Engineer: How does a small helical binder hold on to a patch where greasy side chains lie among exposed backbone groups that need hydrogen-bond partners? That is the problem posed by this site on an RCK N-terminal domain-containing protein from Enterococcus.

The target is: MSNYQMNENTLILVGCEGNSEKYYMEILLEADKLVFSKTDLFEEEILEKTFNQKLGKYLESSVLSMDFGTRDVHLLLIQDNDVSLKIKALYKEKLNMIVKVITTPEIEMLAIHHFGLFQKYTNQKKSNWRKPSKFLADELGMKASRIKSKQFIKATFDGDCLVTAIKPTLVKINRSIKEKMTFDWLIF

The starting minibinder is: SKEEELDQLRKILQLYKNLARMQKAKMMAQGPNGGSPEEYAYYAHIVALYYATEARIKEVEAR

Folding the sequences together gives this model.
Amino acid sequence: MSNYQMNENTLILVGCEGNSEKYYMEILLEADKLVFSKTDLFEEEILEKTFNQKLGKYLESSVLSMDFGTRDVHLLLIQDNDVSLKIKALYKEKLNMIVKVITTPEIEMLAIHHFGLFQKYTNQKKSNWRKPSKFLADELGMKASRIKSKQFIKATFDGDCLVTAIKPTLVKINRSIKEKMTFDWLIF
Amino acid sequence: SKEEELDQLRKILQLYKNLARMQKAKMMAQGPNGGSPEEYAYYAHIVALYYATEARIKEVEAR
Repeated sequence: MSNYQMNENTLILVGCEGNSEKYYMEILLEADKLVFSKTDLFEEEILEKTFNQKLGKYLESSVLSMDFGTRDVHLLLIQDNDVSLKIKALYKEKLNMIVKVITTPEIEMLAIHHFGLFQKYTNQKKSNWRKPSKFLADELGMKASRIKSKQFIKATFDGDCLVTAIKPTLVKINRSIKEKMTFDWLIF
Repeated sequence: SKEEELDQLRKILQLYKNLARMQKAKMMAQGPNGGSPEEYAYYAHIVALYYATEARIKEVEAR
């Protein structure tokens, strides 16, 4: 889907692959940078469960078992690759749309762009290639777990500078295919 | 370029300032003797990174 569309009858479920994706999305949501707002979301928040916390089972047992009446239900998934979340067909029929927002290789690429480190990242030696979070951790003298933390993400970004960091991911001019992000589908 | 390096370093300096402030607030919220030894060591580490970055900025500015 190249353009995300919704209306006043749409209820949105936002699921994230990991906690860092959730923290980045929360910044955009709180800063009113998305094409939707808290009032469009199930329980007015991004879903707490991540892929590794059995999001699919949680959706089946606790969310999609509910009666949504005449509302259109959309599932938006923030994830680093194009892997489908497993949901049984019976529950999947309650979803009018599933949208995948891709953050390849990792959402931490946004911080690499923010700090002006993209060229250095892409120039890494193939024999010692580090993923974005590890690369950034080494550059900043911090543990990789800290790079993924809520504290780090909130210390780095507000809504305006996060939108600015997204802009380089939308431009393909003279760039190798090492990054794929589709946040433009959701940014207002 | 010099301007690009300074912009990068200033963003990193601001990051360390923000992290130090947040960590100190977290430790102080735990009372007068707030913070575990690990939390205090992390705070000290971020402060050291802040001053090292500040020194680097001054060095680049002097070129």

Analyst: Every structure and outcome here is computed, by comparing predicted interfaces, and none is measured. Residues we number above 100 are the target's, and the rest are the binder's. At the start, the binder's first helix lays Ile12, Leu15 and Leu19 across the target's Phe115, Leu140, Met142, Phe152 and Ala155, while polar side chains from two helices reach the target backbone.

Engineer: What happens with arginine in place of Ala48, on the second helix?

Analyst: Ala48 has no lasting contact with the target. The variant ranks worse than the start and has no reliable predicted pose, so the contacts offer no explanation.

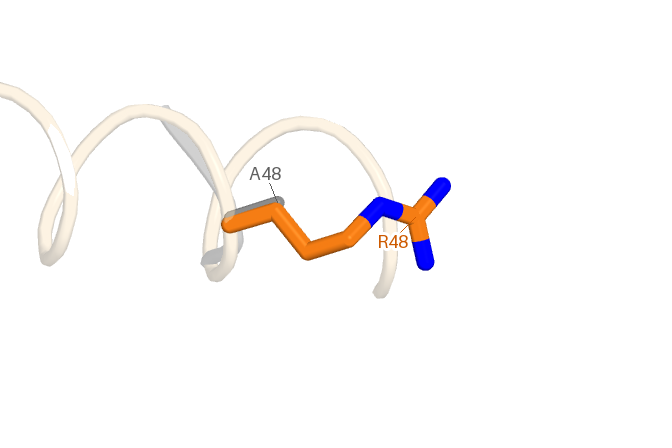
Arginine in place of Ala48, overlaid on the earlier pose, with the old side chain gray and the new one orange; target residues, blue in other close-ups, are too distant to appear. Dashes in these pictures mark polar contacts in a single prediction; the description keeps to bonds found in a majority of the models.

Engineer: And tryptophan in place of Tyr42?

Analyst: Tyr42, also on the second helix, rests against the target's Arg146. The mutation is expected to hurt. The binder's placement becomes uncertain, perhaps because the larger ring fits this spot less well.

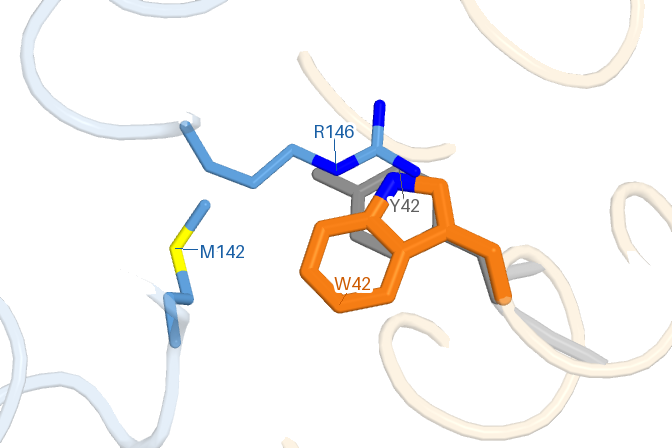
Tryptophan in place of Tyr42, overlaid on the earlier pose beside target Met142 and Arg146.

Engineer: Take arginine in place of Met22, glutamate in place of Lys26 and glutamine in place of His45.

Analyst: On the first helix, Met22 lies against Gln151 and Ala155, and Lys26 has no steady partner. On the second, His45 hydrogen-bonds to the backbone of Gly141. This variant ranks better and becomes the working design. Arg22 touches Lys154 and Ala155 and bonds to the Lys154 backbone, Glu26 grazes Gln151, and Gln45 keeps the Gly141 bond. Removing a positive charge at 26 may suit a site bearing Arg146 and Lys154, but no single mutation can take the credit.

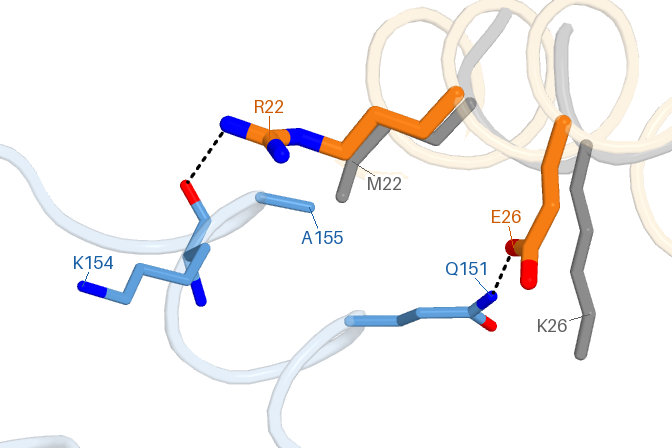
Arginine in place of Met22 and glutamate in place of Lys26, with target Gln151, Lys154 and Ala155.

Engineer: From there, what about valine in place of Asn18 and leucine in place of Gln45?

Analyst: Asn18 sits against Ala155 and bonds to its backbone, while Gln45 bonds to that of Gly141. The result is a far poorer predicted binder, with no dependable pose. Neither new side chain can form a hydrogen bond, which plausibly accounts for the loss.

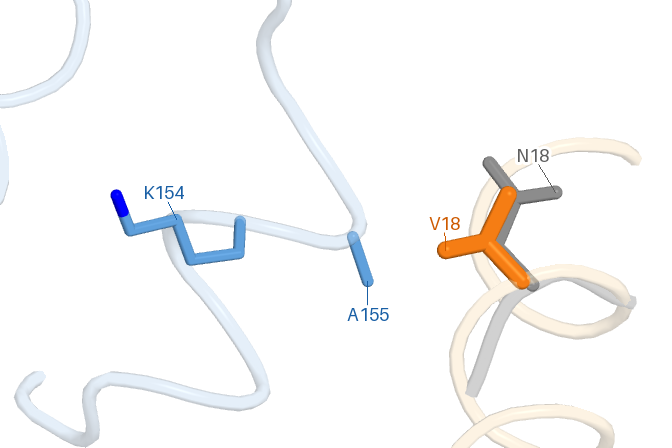
Valine in place of Asn18, overlaid on the earlier pose beside target Lys154 and Ala155.

Engineer: How about tyrosine in place of Leu19, with phenylalanine in place of Leu49?

Analyst: Leu19 nestles among Met142, Gln151 and Ala155. Leu49, on the second helix, only skims Leu140, Gly141 and Met142. The variant ranks far lower and cannot be placed with confidence. The aromatic rings may be too bulky where the helices meet the target, though either could be responsible.

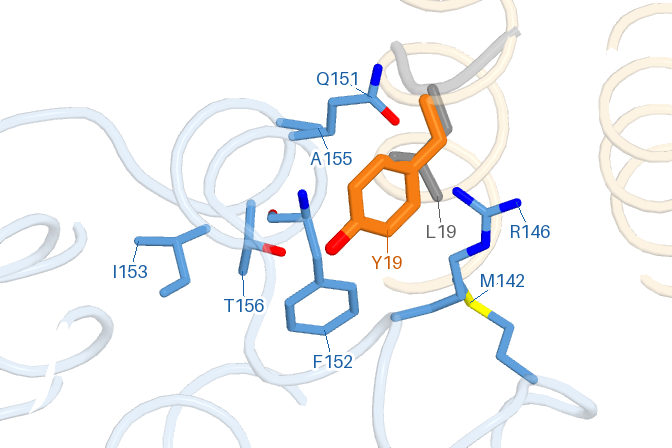
Tyrosine in place of Leu19, overlaid on the earlier pose among target residues including Met142, Gln151, Phe152 and Ala155.

Engineer: What does leucine in place of Lys11 do?

Analyst: Lys11, on the first helix, lies along His114 and Phe115 and bonds to the His114 backbone. This mutation alone is expected to hurt badly, and no clear pose emerges. Lysine offers a hydrocarbon stem with a hydrogen-bond donor at its tip, and leucine probably lacks both the reach and the polarity that suit this position.

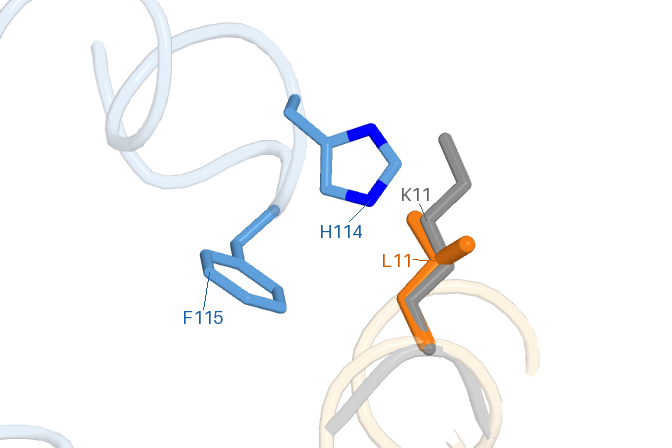
Leucine in place of Lys11, overlaid on the earlier pose beside target His114 and Phe115.

Engineer: And leucine in place of Glu26?

Analyst: Glu26 only brushes Gln151. The variant ranks far worse, with its placement in doubt. So light a contact does not explain so large a drop.

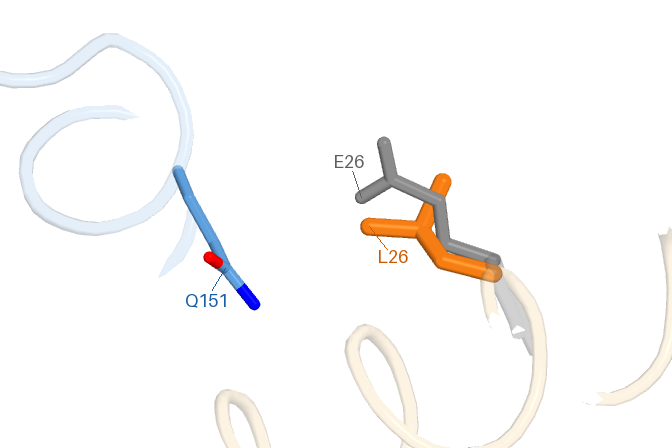
Leucine in place of Glu26, with target Gln151.

Engineer: Suppose we have tyrosine in place of Ile12 and glutamine in place of Tyr42.

Analyst: Ile12 presses on Phe115 and Leu140, and in the working design Tyr42 meets both Met142 and Arg146. The pair ranks lower. Tyr12 keeps the same partners, while Gln42 trades the ring's packing for a hydrogen bond to Arg146. The binder's Gln8 also shifts its backbone bond from Gly116 to Phe115. Lost packing at 42 or extra bulk at 12 could be the cost.

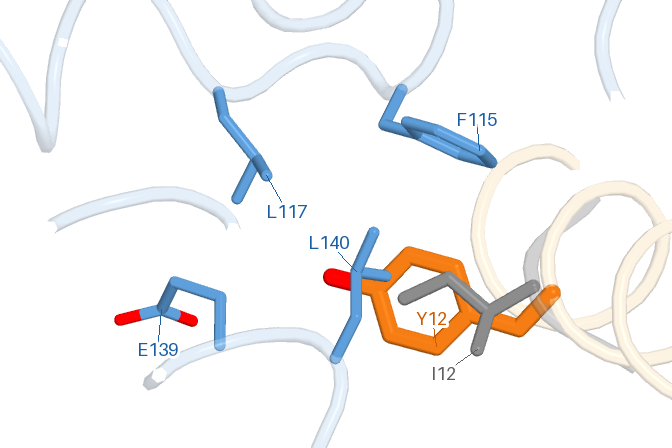
Tyrosine in place of Ile12, with target Phe115, Leu117, Glu139 and Leu140.

Engineer: What about proline in place of Asn18?

Analyst: Asn18 supplies the bond to the Ala155 backbone. Proline makes a far poorer predicted binder, without a trustworthy pose. It cannot donate that bond, and it lacks the backbone NH that a helix relies on, so it may also distort the first helix.

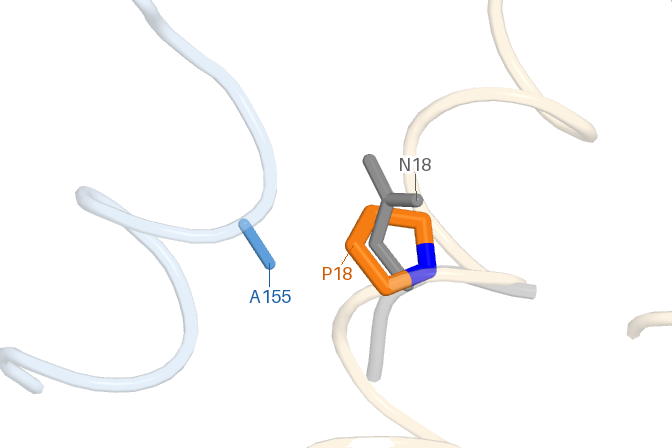
Proline in place of Asn18, overlaid on the earlier pose beside target Ala155.

Engineer: Consider leucine in place of Ile12, tryptophan in place of Tyr16 and arginine in place of Glu26.

Analyst: Ile12 covers Phe115 and Leu140, Tyr16 bonds to the Leu140 backbone, and Glu26 just reaches Gln151. Together the mutations rank far worse and leave the pose unresolved. Losing the tyrosine hydroxyl is one candidate cause, but it cannot be separated from the new shape at 12 or the reversed charge at 26.

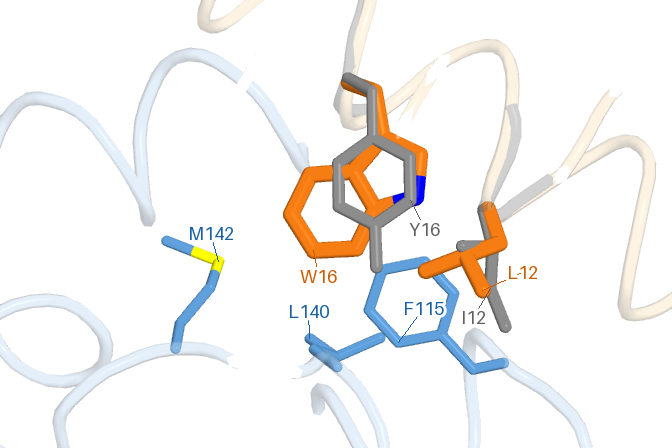
Leucine in place of Ile12 and tryptophan in place of Tyr16, overlaid on the earlier pose beside target Phe115, Leu140 and Met142.

Engineer: What of glutamine in place of Leu15, with threonine in place of Asn18?

Analyst: Leu15 sits at the center of the patch, touching Phe115, Leu140, Phe152, Ala155 and Thr156, and Asn18 bonds to Ala155 beside it. These mutations are expected to hurt greatly. No firm pose is predicted. Glutamine probably suits the oily surroundings poorly, and threonine may be too short to replace the asparagine's bond.

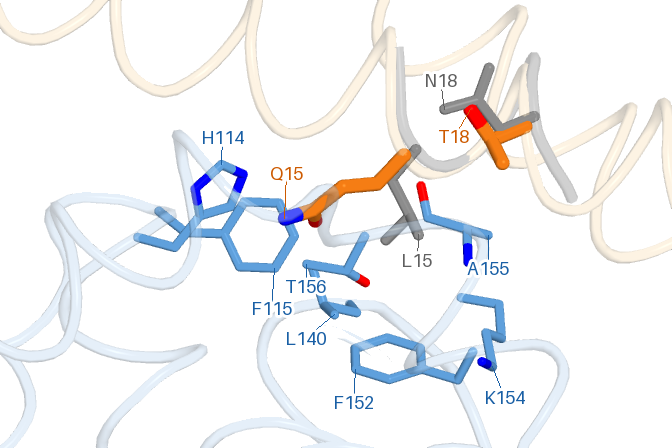
Glutamine in place of Leu15 and threonine in place of Asn18, overlaid on the earlier pose among target residues including Phe115, Leu140, Phe152 and Ala155.

Engineer: How do glutamine in place of Arg22, aspartate in place of Glu26 and leucine in place of Tyr42 fare?

Analyst: Arg22 touches Lys154 and Ala155 and bonds to the Lys154 backbone, Glu26 skims Gln151, and Tyr42 leans on Met142 and Arg146. The variant ranks far worse. Gln22 rests against Gln151, Asp26 has no lasting partner, and Leu42 only grazes Arg146. The binder's Gln45 also loses its bond to Gly141. All three new side chains are shorter, so this edge of the interface probably loosens.

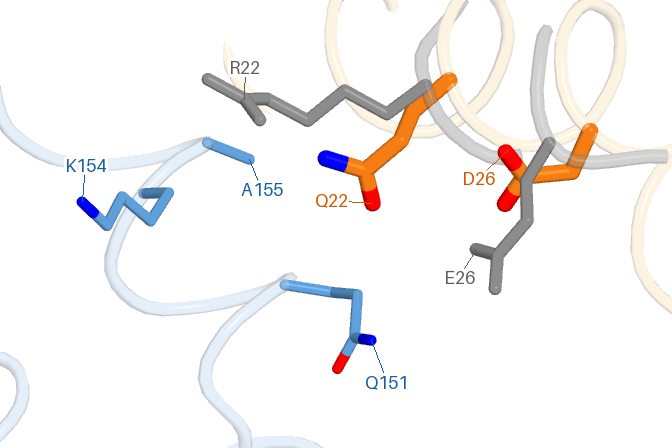
Glutamine in place of Arg22 and aspartate in place of Glu26, with target Gln151, Lys154 and Ala155.

Engineer: And glutamate in place of Leu15, on its own?

Analyst: That replaces the central contact with Phe115, Leu140 and their neighbors while leaving Asn18 intact. It ranks far lower, with no reliable placement. Burying a carboxylate among nonpolar side chains strips away its water with little in return, which is the likely penalty.

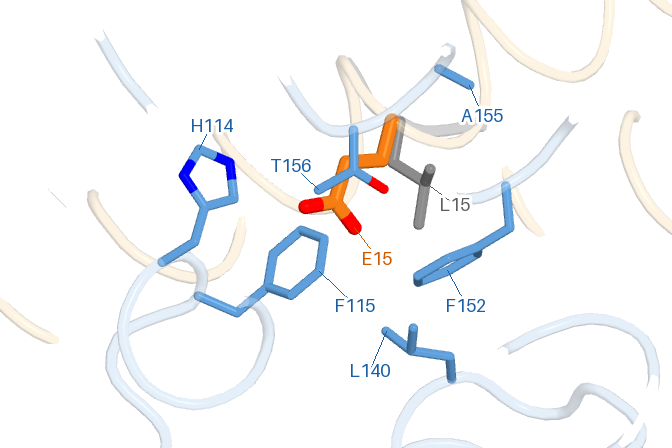
Glutamate in place of Leu15, overlaid on the earlier pose among target residues including Phe115, Leu140, Phe152 and Ala155.

Engineer: What about aspartate in place of Leu15, asparagine in place of Gln23 and glutamine in place of Glu26?

Analyst: Leu15 fills the nonpolar center, while Gln23 and Glu26, farther along the helix, lightly touch Gln151. This is a far poorer predicted binder, and its pose is uncertain. The other polar replacements at 15 make aspartate the likeliest cause, though the mutations at 23 and 26 may contribute.

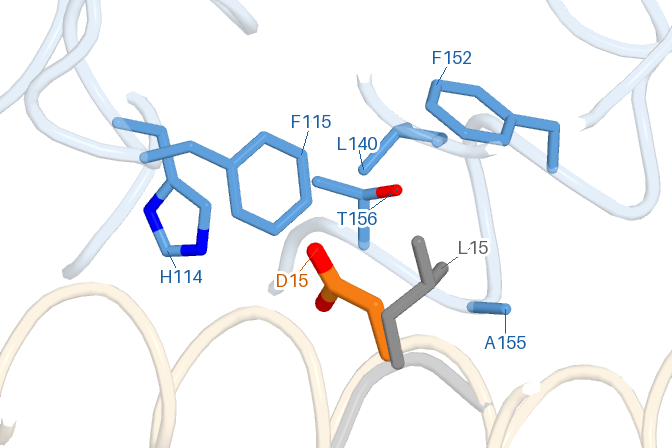
Aspartate in place of Leu15, overlaid on the earlier pose among target residues including Phe115, Leu140, Phe152 and Ala155.

Engineer: Take lysine in place of Asn18 and aspartate in place of Tyr42.

Analyst: Asn18 bonds to the Ala155 backbone, and Tyr42 covers Met142 and Arg146. The pair is expected to hurt severely, leaving no dependable pose. Lysine may be too long for the asparagine's bond, and aspartate, though opposite in charge to Arg146, probably cannot make up for the ring's packing.

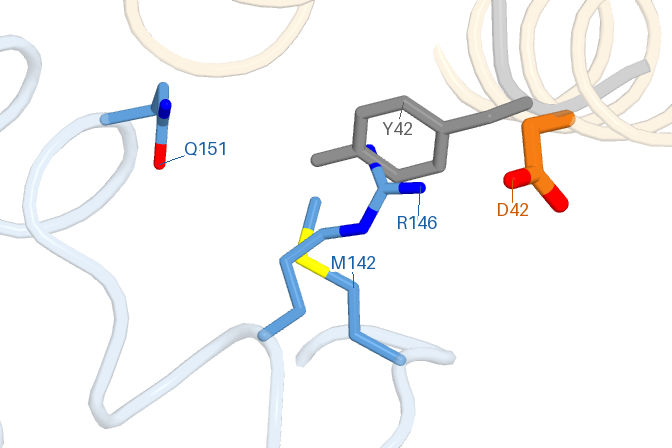
Aspartate in place of Tyr42, with target Met142, Arg146 and Gln151.

Engineer: And histidine in place of Lys24?

Analyst: Lys24, on the first helix, has no steady partner on the target. The variant ranks higher and becomes the working design. His24 makes no lasting contact either, so the interface does not explain the gain.

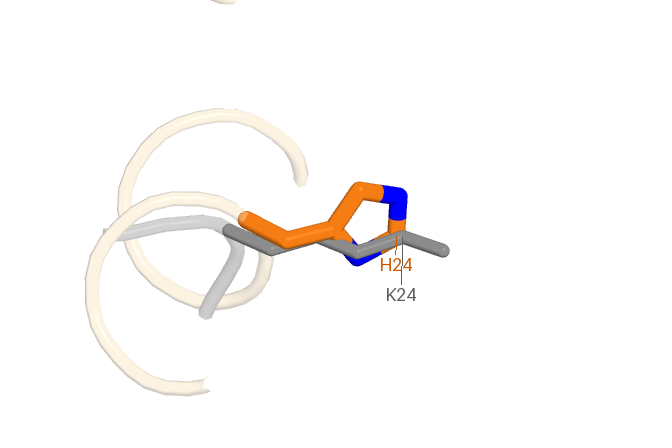
Histidine in place of Lys24, with no target residue near enough to be drawn.

Engineer: Suppose we have tyrosine in place of Lys11 and methionine in place of Tyr16.

Analyst: Lys11 lies along His114 and Phe115 and bonds to the His114 backbone, while Tyr16 bonds to that of Leu140. The variant ranks far worse and has no clear placement. Methionine lacks the hydroxyl for the Leu140 bond, and a rigid ring at 11 may be unable to follow lysine's path. Either could account for the drop.

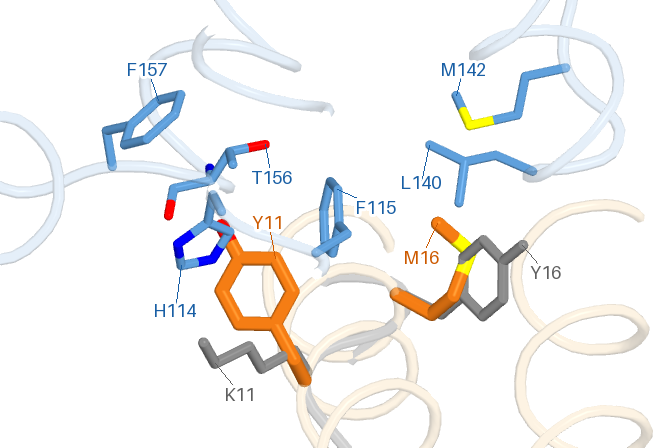
Tyrosine in place of Lys11 and methionine in place of Tyr16, overlaid on the earlier pose near target residues including His114, Phe115, Leu140 and Met142.

Engineer: What about arginine in place of Lys11 and methionine in place of Arg22?

Analyst: Lys11 has those same contacts with His114 and Phe115, while in the working design Arg22 now only rests on Lys154. This is a better predicted binder, and both mutations are kept. Arg11 preserves the His114 backbone bond and lies against Phe115. Met22, the starting residue, returns to Gln151 and Ala155, and the binder's Glu26 and Tyr42 each gain a hydrogen bond to Gln151. Methionine may let these neighbors gather around Gln151, but neither mutation is tested alone.

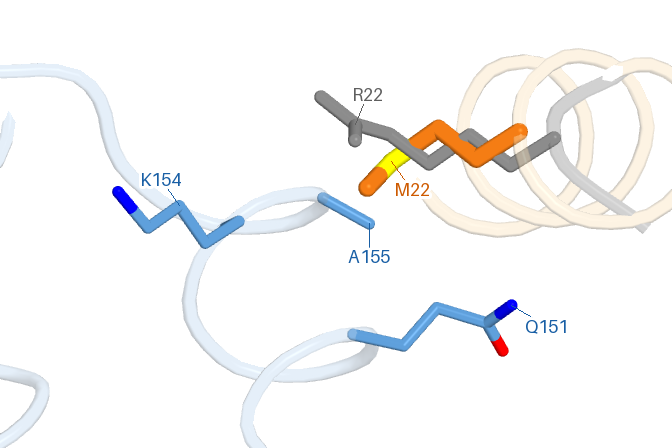
Methionine in place of Arg22, with target Gln151, Lys154 and Ala155.

Engineer: Which design is best overall?

Analyst: That one, which ranks far better than the start and has a confidently predicted interface. It carries arginine in place of Lys11, histidine in place of Lys24, glutamate in place of Lys26 and glutamine in place of His45.

Its sequence is: SKEEELDQLRRILQLYKNLARMQHAEMMAQGPNGGSPEEYAYYAQIVALYYATEARIKEVEAR

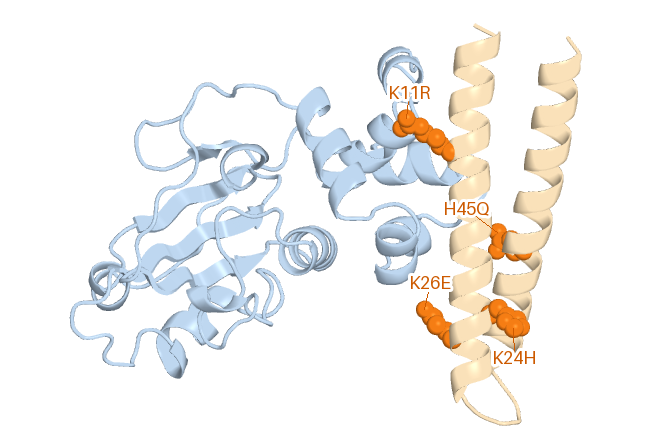
The whole final complex, with the target pale blue, the binder pale orange and the side chains that differ from the start as orange spheres.

Engineer: So what does this target want from a binder?

Analyst: The predictions favor a stripe of medium-sized nonpolar side chains, Ile12, Leu15 and Leu19, extended by Met22, over the target's Phe115, Leu140, Met142, Phe152 and Ala155. Around it they favor hydrogen-bond donors that reach the target backbone: Gln8 to Gly116, arginine or lysine at 11 to His114, Tyr16 to Leu140, Asn18 to Ala155 and Gln45 to Gly141. Tyr42 covers Met142 and Arg146 and joins Gln23 and Glu26 in bonding to Gln151.

They disfavor polar or charged residues at 15, leucine at 11 or 26, proline at 18, tryptophan at 42 and arginine at 48. Less certainly, since those mutations come in combinations, they also argue against aromatic rings at 12, 19 or 49, smaller side chains at 42, and giving up the backbone bonds made from 16 and 45.